Mutations at the interface of a minibinder with the lipoprotein Blc

The target was Blc, a bacterial outer membrane lipoprotein, and its partner was an 84-residue minibinder.

Target sequence: MMNKTNLKLRKLTIALCAALLSGCATTKLPDIKPVPNVELSRFMGSWYVIGVIPTYIEKEAYNSVESYKLDADGTIATTFTFNKGAFEGPVKTYTPRGFVVENTNNAEWGMRFIWPIKAEYKIAYLSADYGQTIIARNARDYVWIMARTPVIADSEYKTLTDYVAGLGYDISKLQKVPQQSLNDRNKAKGK

Starting binder sequence: MELRVSLDESGLMLILEADGEKSIIPKDADPDDVENLFRFALDEYFDQNEPEEWDEEEIEAIFSAKEQAKELVRERLAAEAAAQ

Predicted structure:
């Protein structure tokens, strides 16, 4: 009595919510083209998040760092850390697993936080020296501007934000991520 | 199938298990962090799957795992406060 009727009502409710969240299908933006090729071994290691349109889990993030390690099974061990609310705020740590999408030359991954769901992860920009990258999504809902150093020149940041605008993002939502210099981080950790 | 939420042996990490796969929710998560993590994952599920592709048991298991994880986090925080 209760179970089957409730399941049908829940499924109908979920469908209505999903349809509303999808918006108008006739106005979808074109898919973002990822970079043509990524050498995974060079992409591994730590990336400082310099600019973001944030997900629900990373609002008010300070010192955001994404670190990647390629495992023997071909998946990518990921560590995502930040301080919430302030540089001295509580540390938040997430360890999703990355799965390279076949036939994308390593430029698209599925990022699994909660089994079985793999979140879209498109490498839309990568500098020739593997020093700067932009991770994007077809929905233009979230974006990450990342660099190998916590501080980059204002002109470089401007160039990267212009690139994000060119992908079709609303850059009024783009936030610069507060980052301590490496020296300041070492001093704070020493305390 | 069935998503199970538990604490690891140290009591510090939340472990989400399904069909032998593990996802780890770190010890520093609060109930809002858990809510936001599962909301992000569910939004992704609905973006990737049209309504005719939805698996009712899987969706319900994910919602149930969220509530279980939030409860375990609340219990951990209460235990930590009591140990002060």
């Amino acid at each position: 009595m209760m179970n089957k009727t409730n399941l049908k009502l829940r499924k109908l409710t979920i469908a209505l919510c999903a349809a509303l969240l999808s918006g108008c299908a006739t106005t979808k933006l074109p898919d973002i083209k990822p970079v043509p090729n990524v050498e995974l071994s060079r992409f591994m290691g730590s990336w400082y998040v310099i600019g973001v349109i944030p997900t629900y889990i990373e609002k008010e993030a300070y010192n955001s760092v994404e670190s990647y390690k390629l495992d023997a099974d071909g998946t990518i061990a990921t560590t995502f850390t930040f301080n919430k609310g302030a540089f001295e705020g509580p540390v938040k740590t997430y360890t999703p697993r990355g799965f390279v999408v076949e036939n994308t030359n390593n430029a698209e991954w599925g990022m699994r936080f909660i089994w079985p769901i793999k979140a879209e992860y498109k490498i839309a920009y990568l500098s020739a020296d593997y020093g700067q990258t932009i991770i994007a999504r077809n929905a233009r809902d979230y974006v990450w501007i990342m660099a190998r150093t916590p501080v980059i020149a204002d002109s470089e940041y401007k160039t990267l934000t212009d690139y994000v605008a060119g992908l079709g993002y609303d850059i009024s939502k783009l936030q610069k991520v507060p980052q301590q210099s490496l020296n300041d981080r070492n001093k704070a950790k020493g305390k | 199938m069935e998503l199970r939420v538990s604490l690891d042996e140290s009591g510090l990490m939340l472990i989400l298990e399904a069909d032998g796969e593990k996802s780890i929710i770190p010890k520093d998560a609060d109930p809002d962090d858990v809510e936001n993590l599962f909301r992000f994952a569910l939004d992704e599920y609905f973006d990737q799957n049209e309504p005719e592709e939805w698996d009712e048991e899987e969706i319900e298991a994910i919602f149930s795992a969220k509530e279980q994880a939030k409860e375990l986090v609340r219990e951990r925080l209460a235990a930590e406060a009591a140990a002060q």

The site comprised a hydrophobic target loop from F113 to I117, a strand from V91 to Y94, a loop around Y56 and an N-terminal helix, with charged residues such as K92 and R137 nearby. All structures and mutational effects described here were computed, and none was measured experimentally.

Each variant was made from the best design so far and compared with it, and its mutations were carried forward only where stated. Mutations always refer to the binder.

1. E60N left the predicted affinity about the same. In helix 2, E60 had only grazed target R10, and the asparagine found no stable partner, suggesting that this side chain had contributed little.

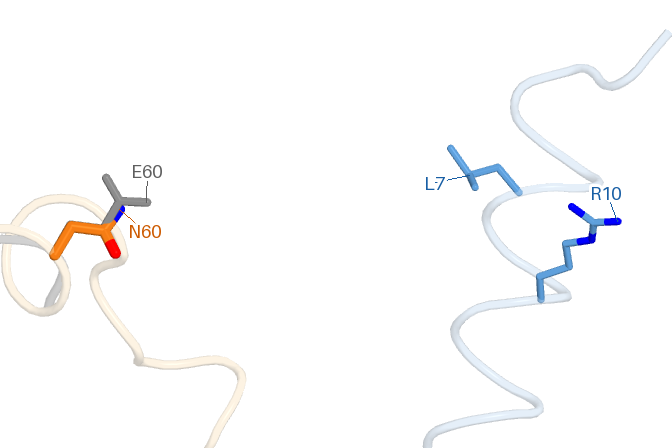
E60N near target L7 and R10, with the old side chain in gray, the new one in orange and target residues in blue. Dashes in these pictures mark polar contacts in a single prediction; the text follows the consensus of the predictions, so the two can differ.

2. D43K/W54S came out level in the prediction. In helix 1, K43 exchanged a hydrogen bond to target Y56 for nonpolar contacts and a salt bridge to D141, but approached the like-charged R137. Loop residue 54 lost its contacts with target I14, A15 and A18. Gains and losses may have cancelled.

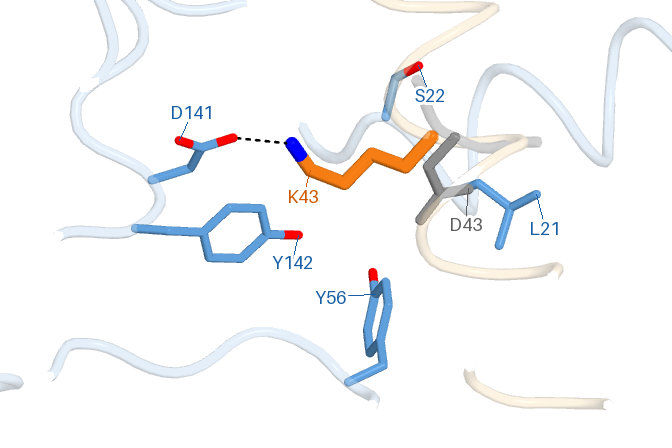
D43K with target L21, S22, Y56, D141 and Y142.

3. I62L was favored by the calculation and was carried forward. In helix 2, the isoleucine had only brushed target P116 and I117, whereas leucine settled against I117. Moving the branch point outward probably let the side chain fit the hydrophobic loop more closely.

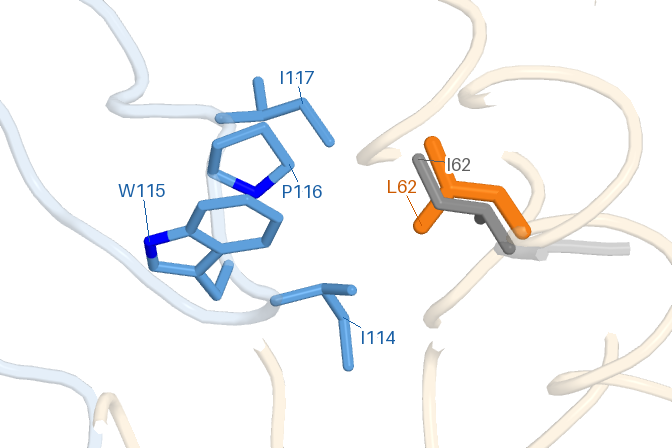
I62L with target I114, W115, P116 and I117.

4. With L37S/F46Y, the modelled interface deteriorated. In helix 1, L37 had nestled among target I57, Y94, F113 and I114, a cluster that the small, polar serine scarcely reached. Position 46 had no stable contact before or after, so losing the leucine was the likelier cause, although it was not tested alone.

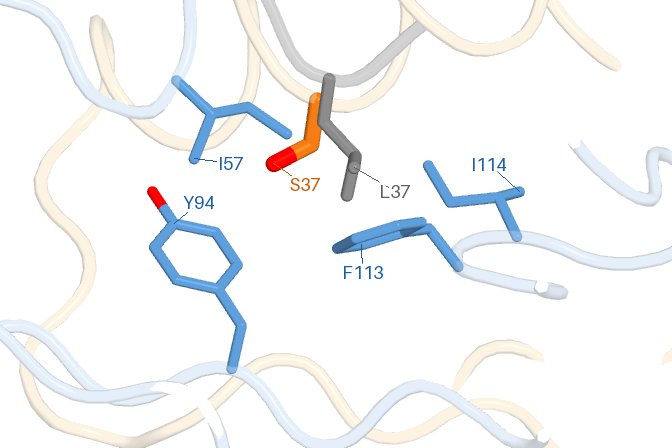
L37S with target I57, Y94, F113 and I114.

5. A41V/E58L gave a higher predicted affinity, and both mutations were kept. In helix 1, valine retained the alanine's contact with target I114 and also reached I117. In helix 2, L58 lay against target P116, as the glutamate had. Either the fuller packing or the removal of a charge beside the hydrophobic loop could have helped.

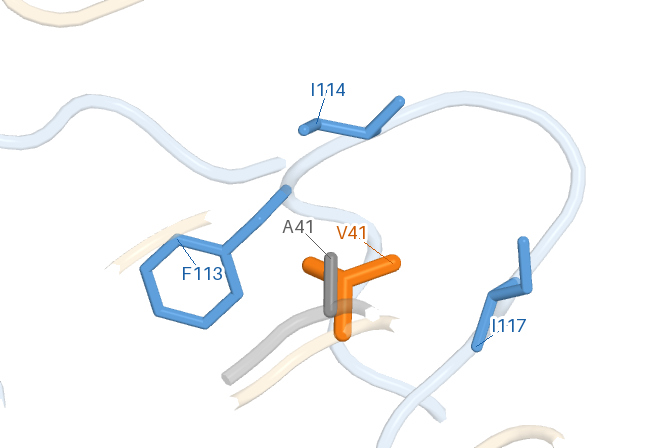
A41V with target F113, I114 and I117.

6. A18S/E44D was computed to be neutral. In strand 2, residue 18 lost its contact with target W115. In helix 1, the shorter D44 no longer reached target I117 but preserved the salt bridge to R137 and the hydrogen bond to the E120 backbone, perhaps explaining the tolerance.

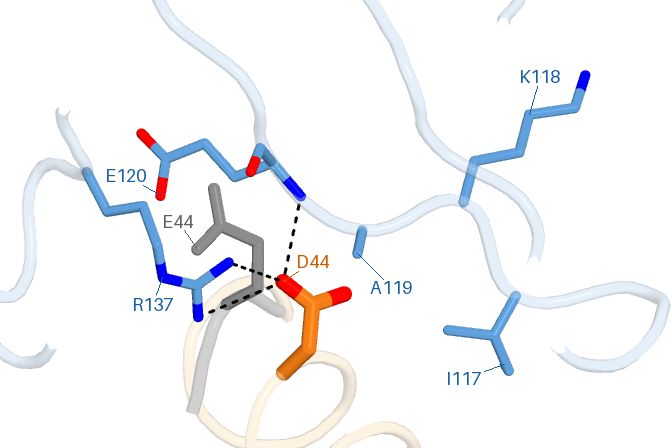
E44D with target I117, K118, A119, E120 and R137.

7. P26V/W54V came out ahead in the prediction and became the best design so far. In strand 3, residue 26 shifted from target T93 to Y94, while residue 54 lost contact with target A15. The backbones of binder I24 and K27 gained hydrogen bonds to target T95 and T93, respectively, although binder E21 and S23 let go of target W115. Replacing proline with the strand-favoring valine may have encouraged strand pairing, but the mutations were not separated.

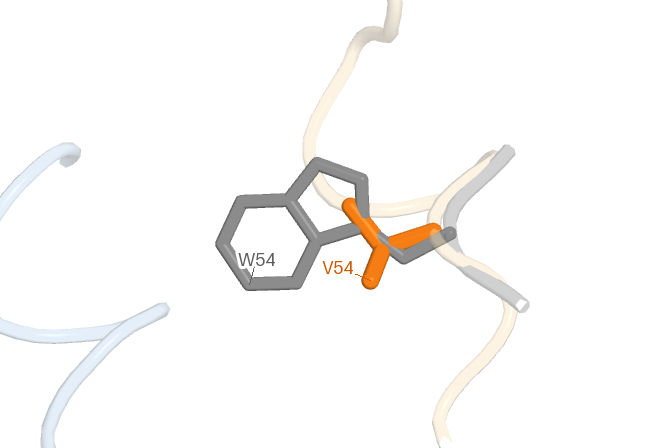
W54V, with the old binder superimposed on the new pose and no target residue near enough to draw.

8. The modelled interface improved with I24P/D28N, and the pair was retained. In strand 3, P24 kept a backbone hydrogen bond to target T95 and rested against that residue. Loop residue N28 added a hydrogen bond to the target V91 backbone, and the backbone of binder I25 now bonded to target T95. Together, the mutations appeared to extend the pairing.

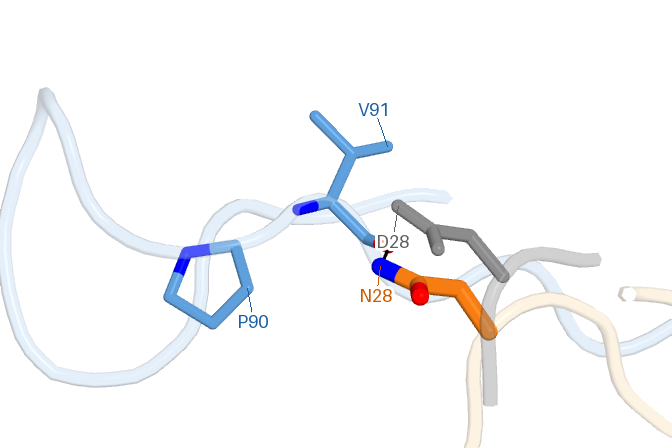
D28N with target P90 and V91.

9. I25M/F40M made little difference to the predicted affinity. In strand 3, M25 preserved the backbone bonds to target T95 and the contact with I114. In helix 1, M40 still met target T55 and F113 but traded A119 and Y142 for I57, apparently an even exchange.

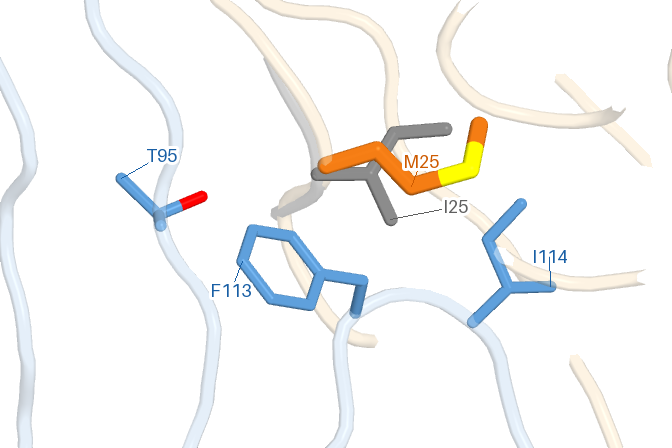
I25M with target T95, F113 and I114.

10. The calculation neither favored nor disfavored R39I/F40S. In helix 1, I39 lay against target Y56, as the arginine had. S40 gave up the phenylalanine's contacts with target T55, F113, A119 and Y142 and merely skimmed Y56. The contacts did not explain why this loss was tolerated.

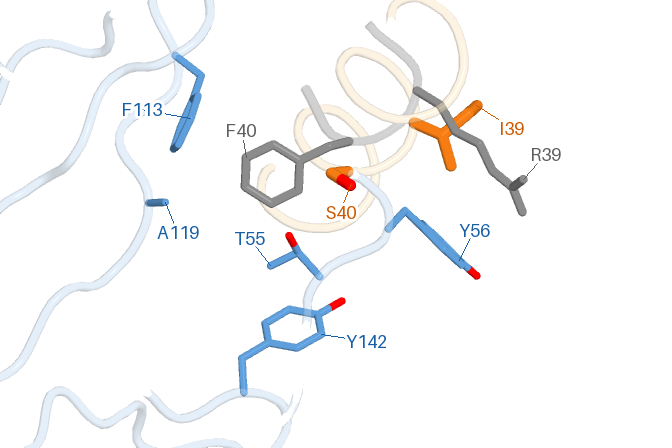
R39I/F40S with target T55, Y56, F113, A119 and Y142.

11. For Y45N/P51G, the prediction was essentially unchanged. In helix 1, asparagine still touched target I117, so the aromatic ring seemed dispensable. The glycine in the following loop lost the proline's contact with target A15.

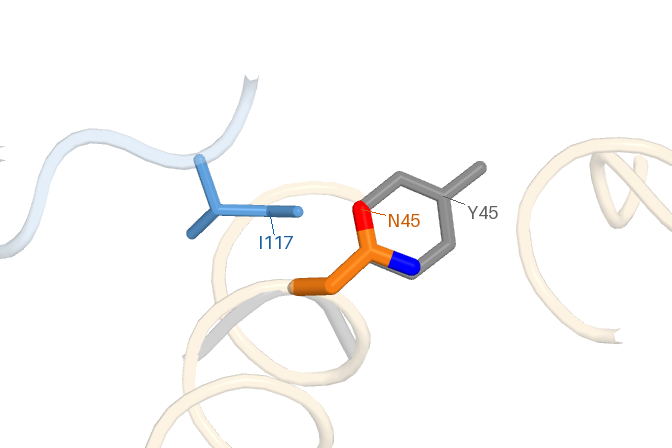
Y45N with target I117.

12. P24R/F46R was computed to be on a par with the best design so far. R24 stopped resting on target T95 but kept its backbone hydrogen bond, and residue 46 lost a contact with target I14. That bond evidently did not require proline.

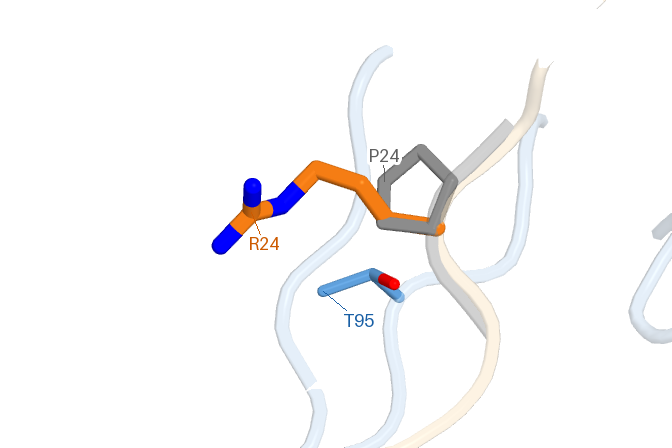
P24R with target T95.

13. Predicted affinity held steady with V26I/E60D. Isoleucine, β-branched like valine, maintained the contact with target Y94. D60 replaced a glancing contact with target R10 by a salt bridge to K4, which may have been too exposed to add much.

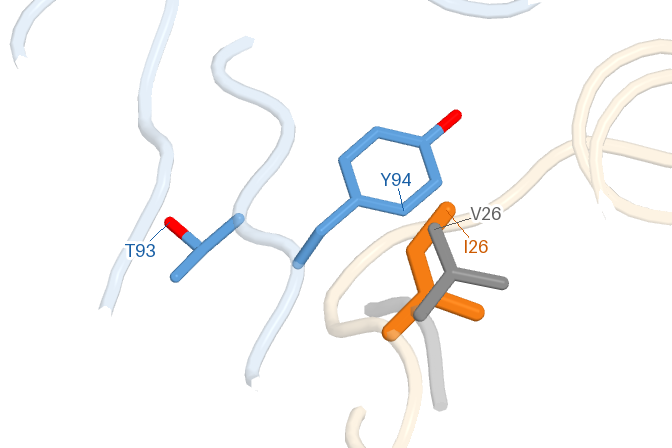
V26I with target T93 and Y94.

14. D19Y/K27D came out even in the calculation. Loop residue 19 stayed against target W115, while binder L16 lost contact with target I114. D27 leaned on target T93 and kept the backbone bond to it, which probably explained why a charge reversal was accepted.

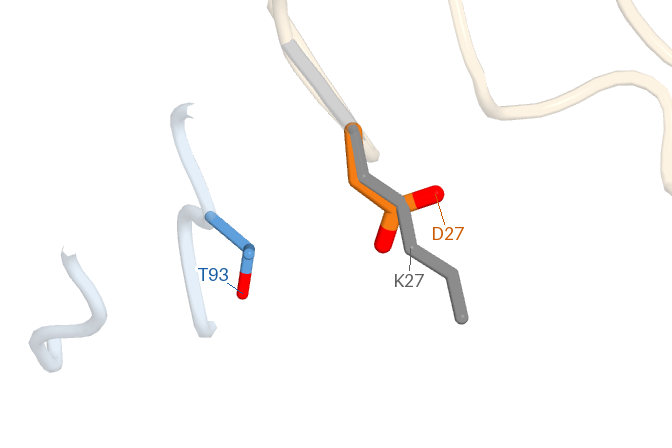
K27D with target T93.

15. I25T/F40M had no appreciable computed effect. Threonine preserved the backbone bonds to target T95 and still touched I114, while M40 again met target T55, I57 and F113. Position 25 thus seemed to accept varied side chains while its backbone stayed paired.

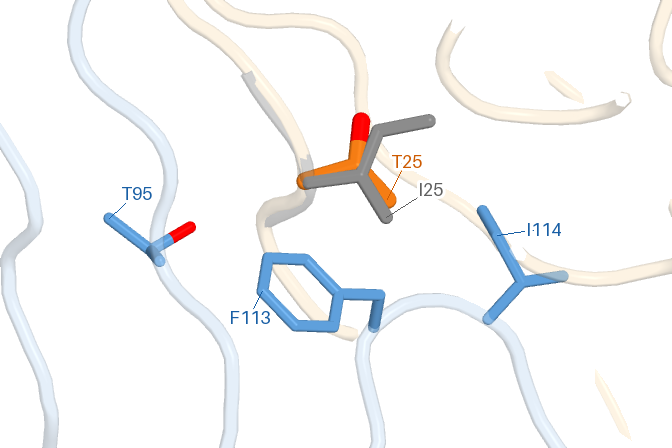
I25T with target T95, F113 and I114.

16. A29L/E60F came out behind in the prediction. Loop residue 29, previously only just touching target K92, now pressed against K92 and Y94, and F60 found no stable partner. Binder D30 lost its salt bridge to target K84, and binder L16 and N36 lost target I114 and I57, respectively. The leucine may have disturbed the fit, or the unpartnered phenylalanine may have been costly.

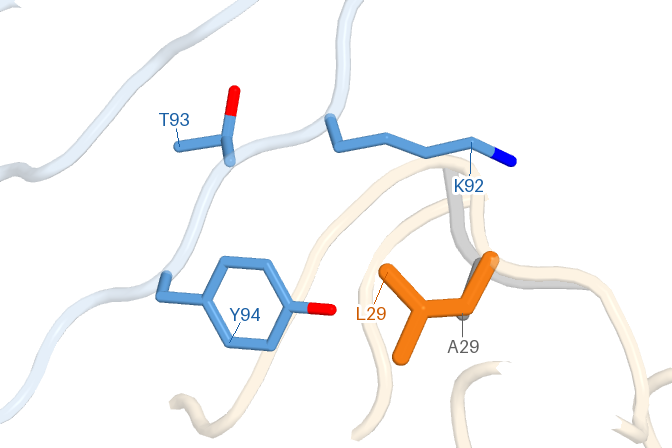
A29L with target K92, T93 and Y94.

17. With F38A/R39K, predicted affinity remained similar. In helix 1, A38 no longer reached target I114, while K39 stayed against target Y56. Binder L62 also lost contact with target I117. Neighboring binder residues may have covered the hydrophobic loop well enough.

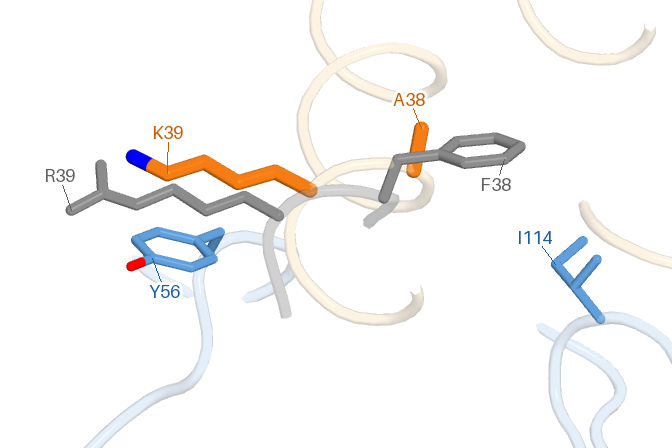
F38A/R39K with target Y56 and I114.

The best design overall was variant 8, which came out far ahead of the start in the prediction and had a confidently modelled interface. It carried I24P/P26V/D28N/A41V/W54V/E58L/I62L.

Final binder sequence: MELRVSLDESGLMLILEADGEKSPIVKNADPDDVENLFRFVLDEYFDQNEPEEVDEELIEALFSAKEQAKELVRERLAAEAAAQ

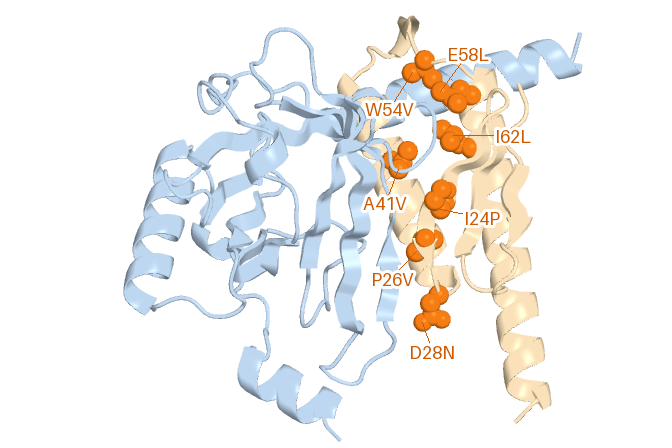
The final complex, with the target in pale blue, the binder in pale orange and side chains that differ from the start as orange spheres.

The predictions favored, first, aliphatic side chains around the target loop from F113 to I117: leucine at binder positions 37, 58 and 62, and valine at 41. Of these, only L62 was isolated by a single mutation. Second, they favored backbone pairing of binder residues 24 to 27 with target T93 and T95, accompanied by valine or isoleucine at 26 and asparagine at 28. Side-chain identity appeared to matter less at 24, 25 and 27.

Acidic binder residues complemented the surrounding charges, with E21 facing target R112, D30 and D33 facing K84 and K92, and glutamate or aspartate at 44 facing R137, although the need for these charges was untested. Aromatic residues at binder positions 38, 40, 45, 46 and 54 could each be replaced within a pair of mutations without a net predicted penalty, and contacts with the target's N-terminal helix seemed to add little. On the evidence of paired mutations, the predictions favored avoiding a small polar residue at 37, proline at 26, and bulky hydrophobic residues at 29 and 60 together.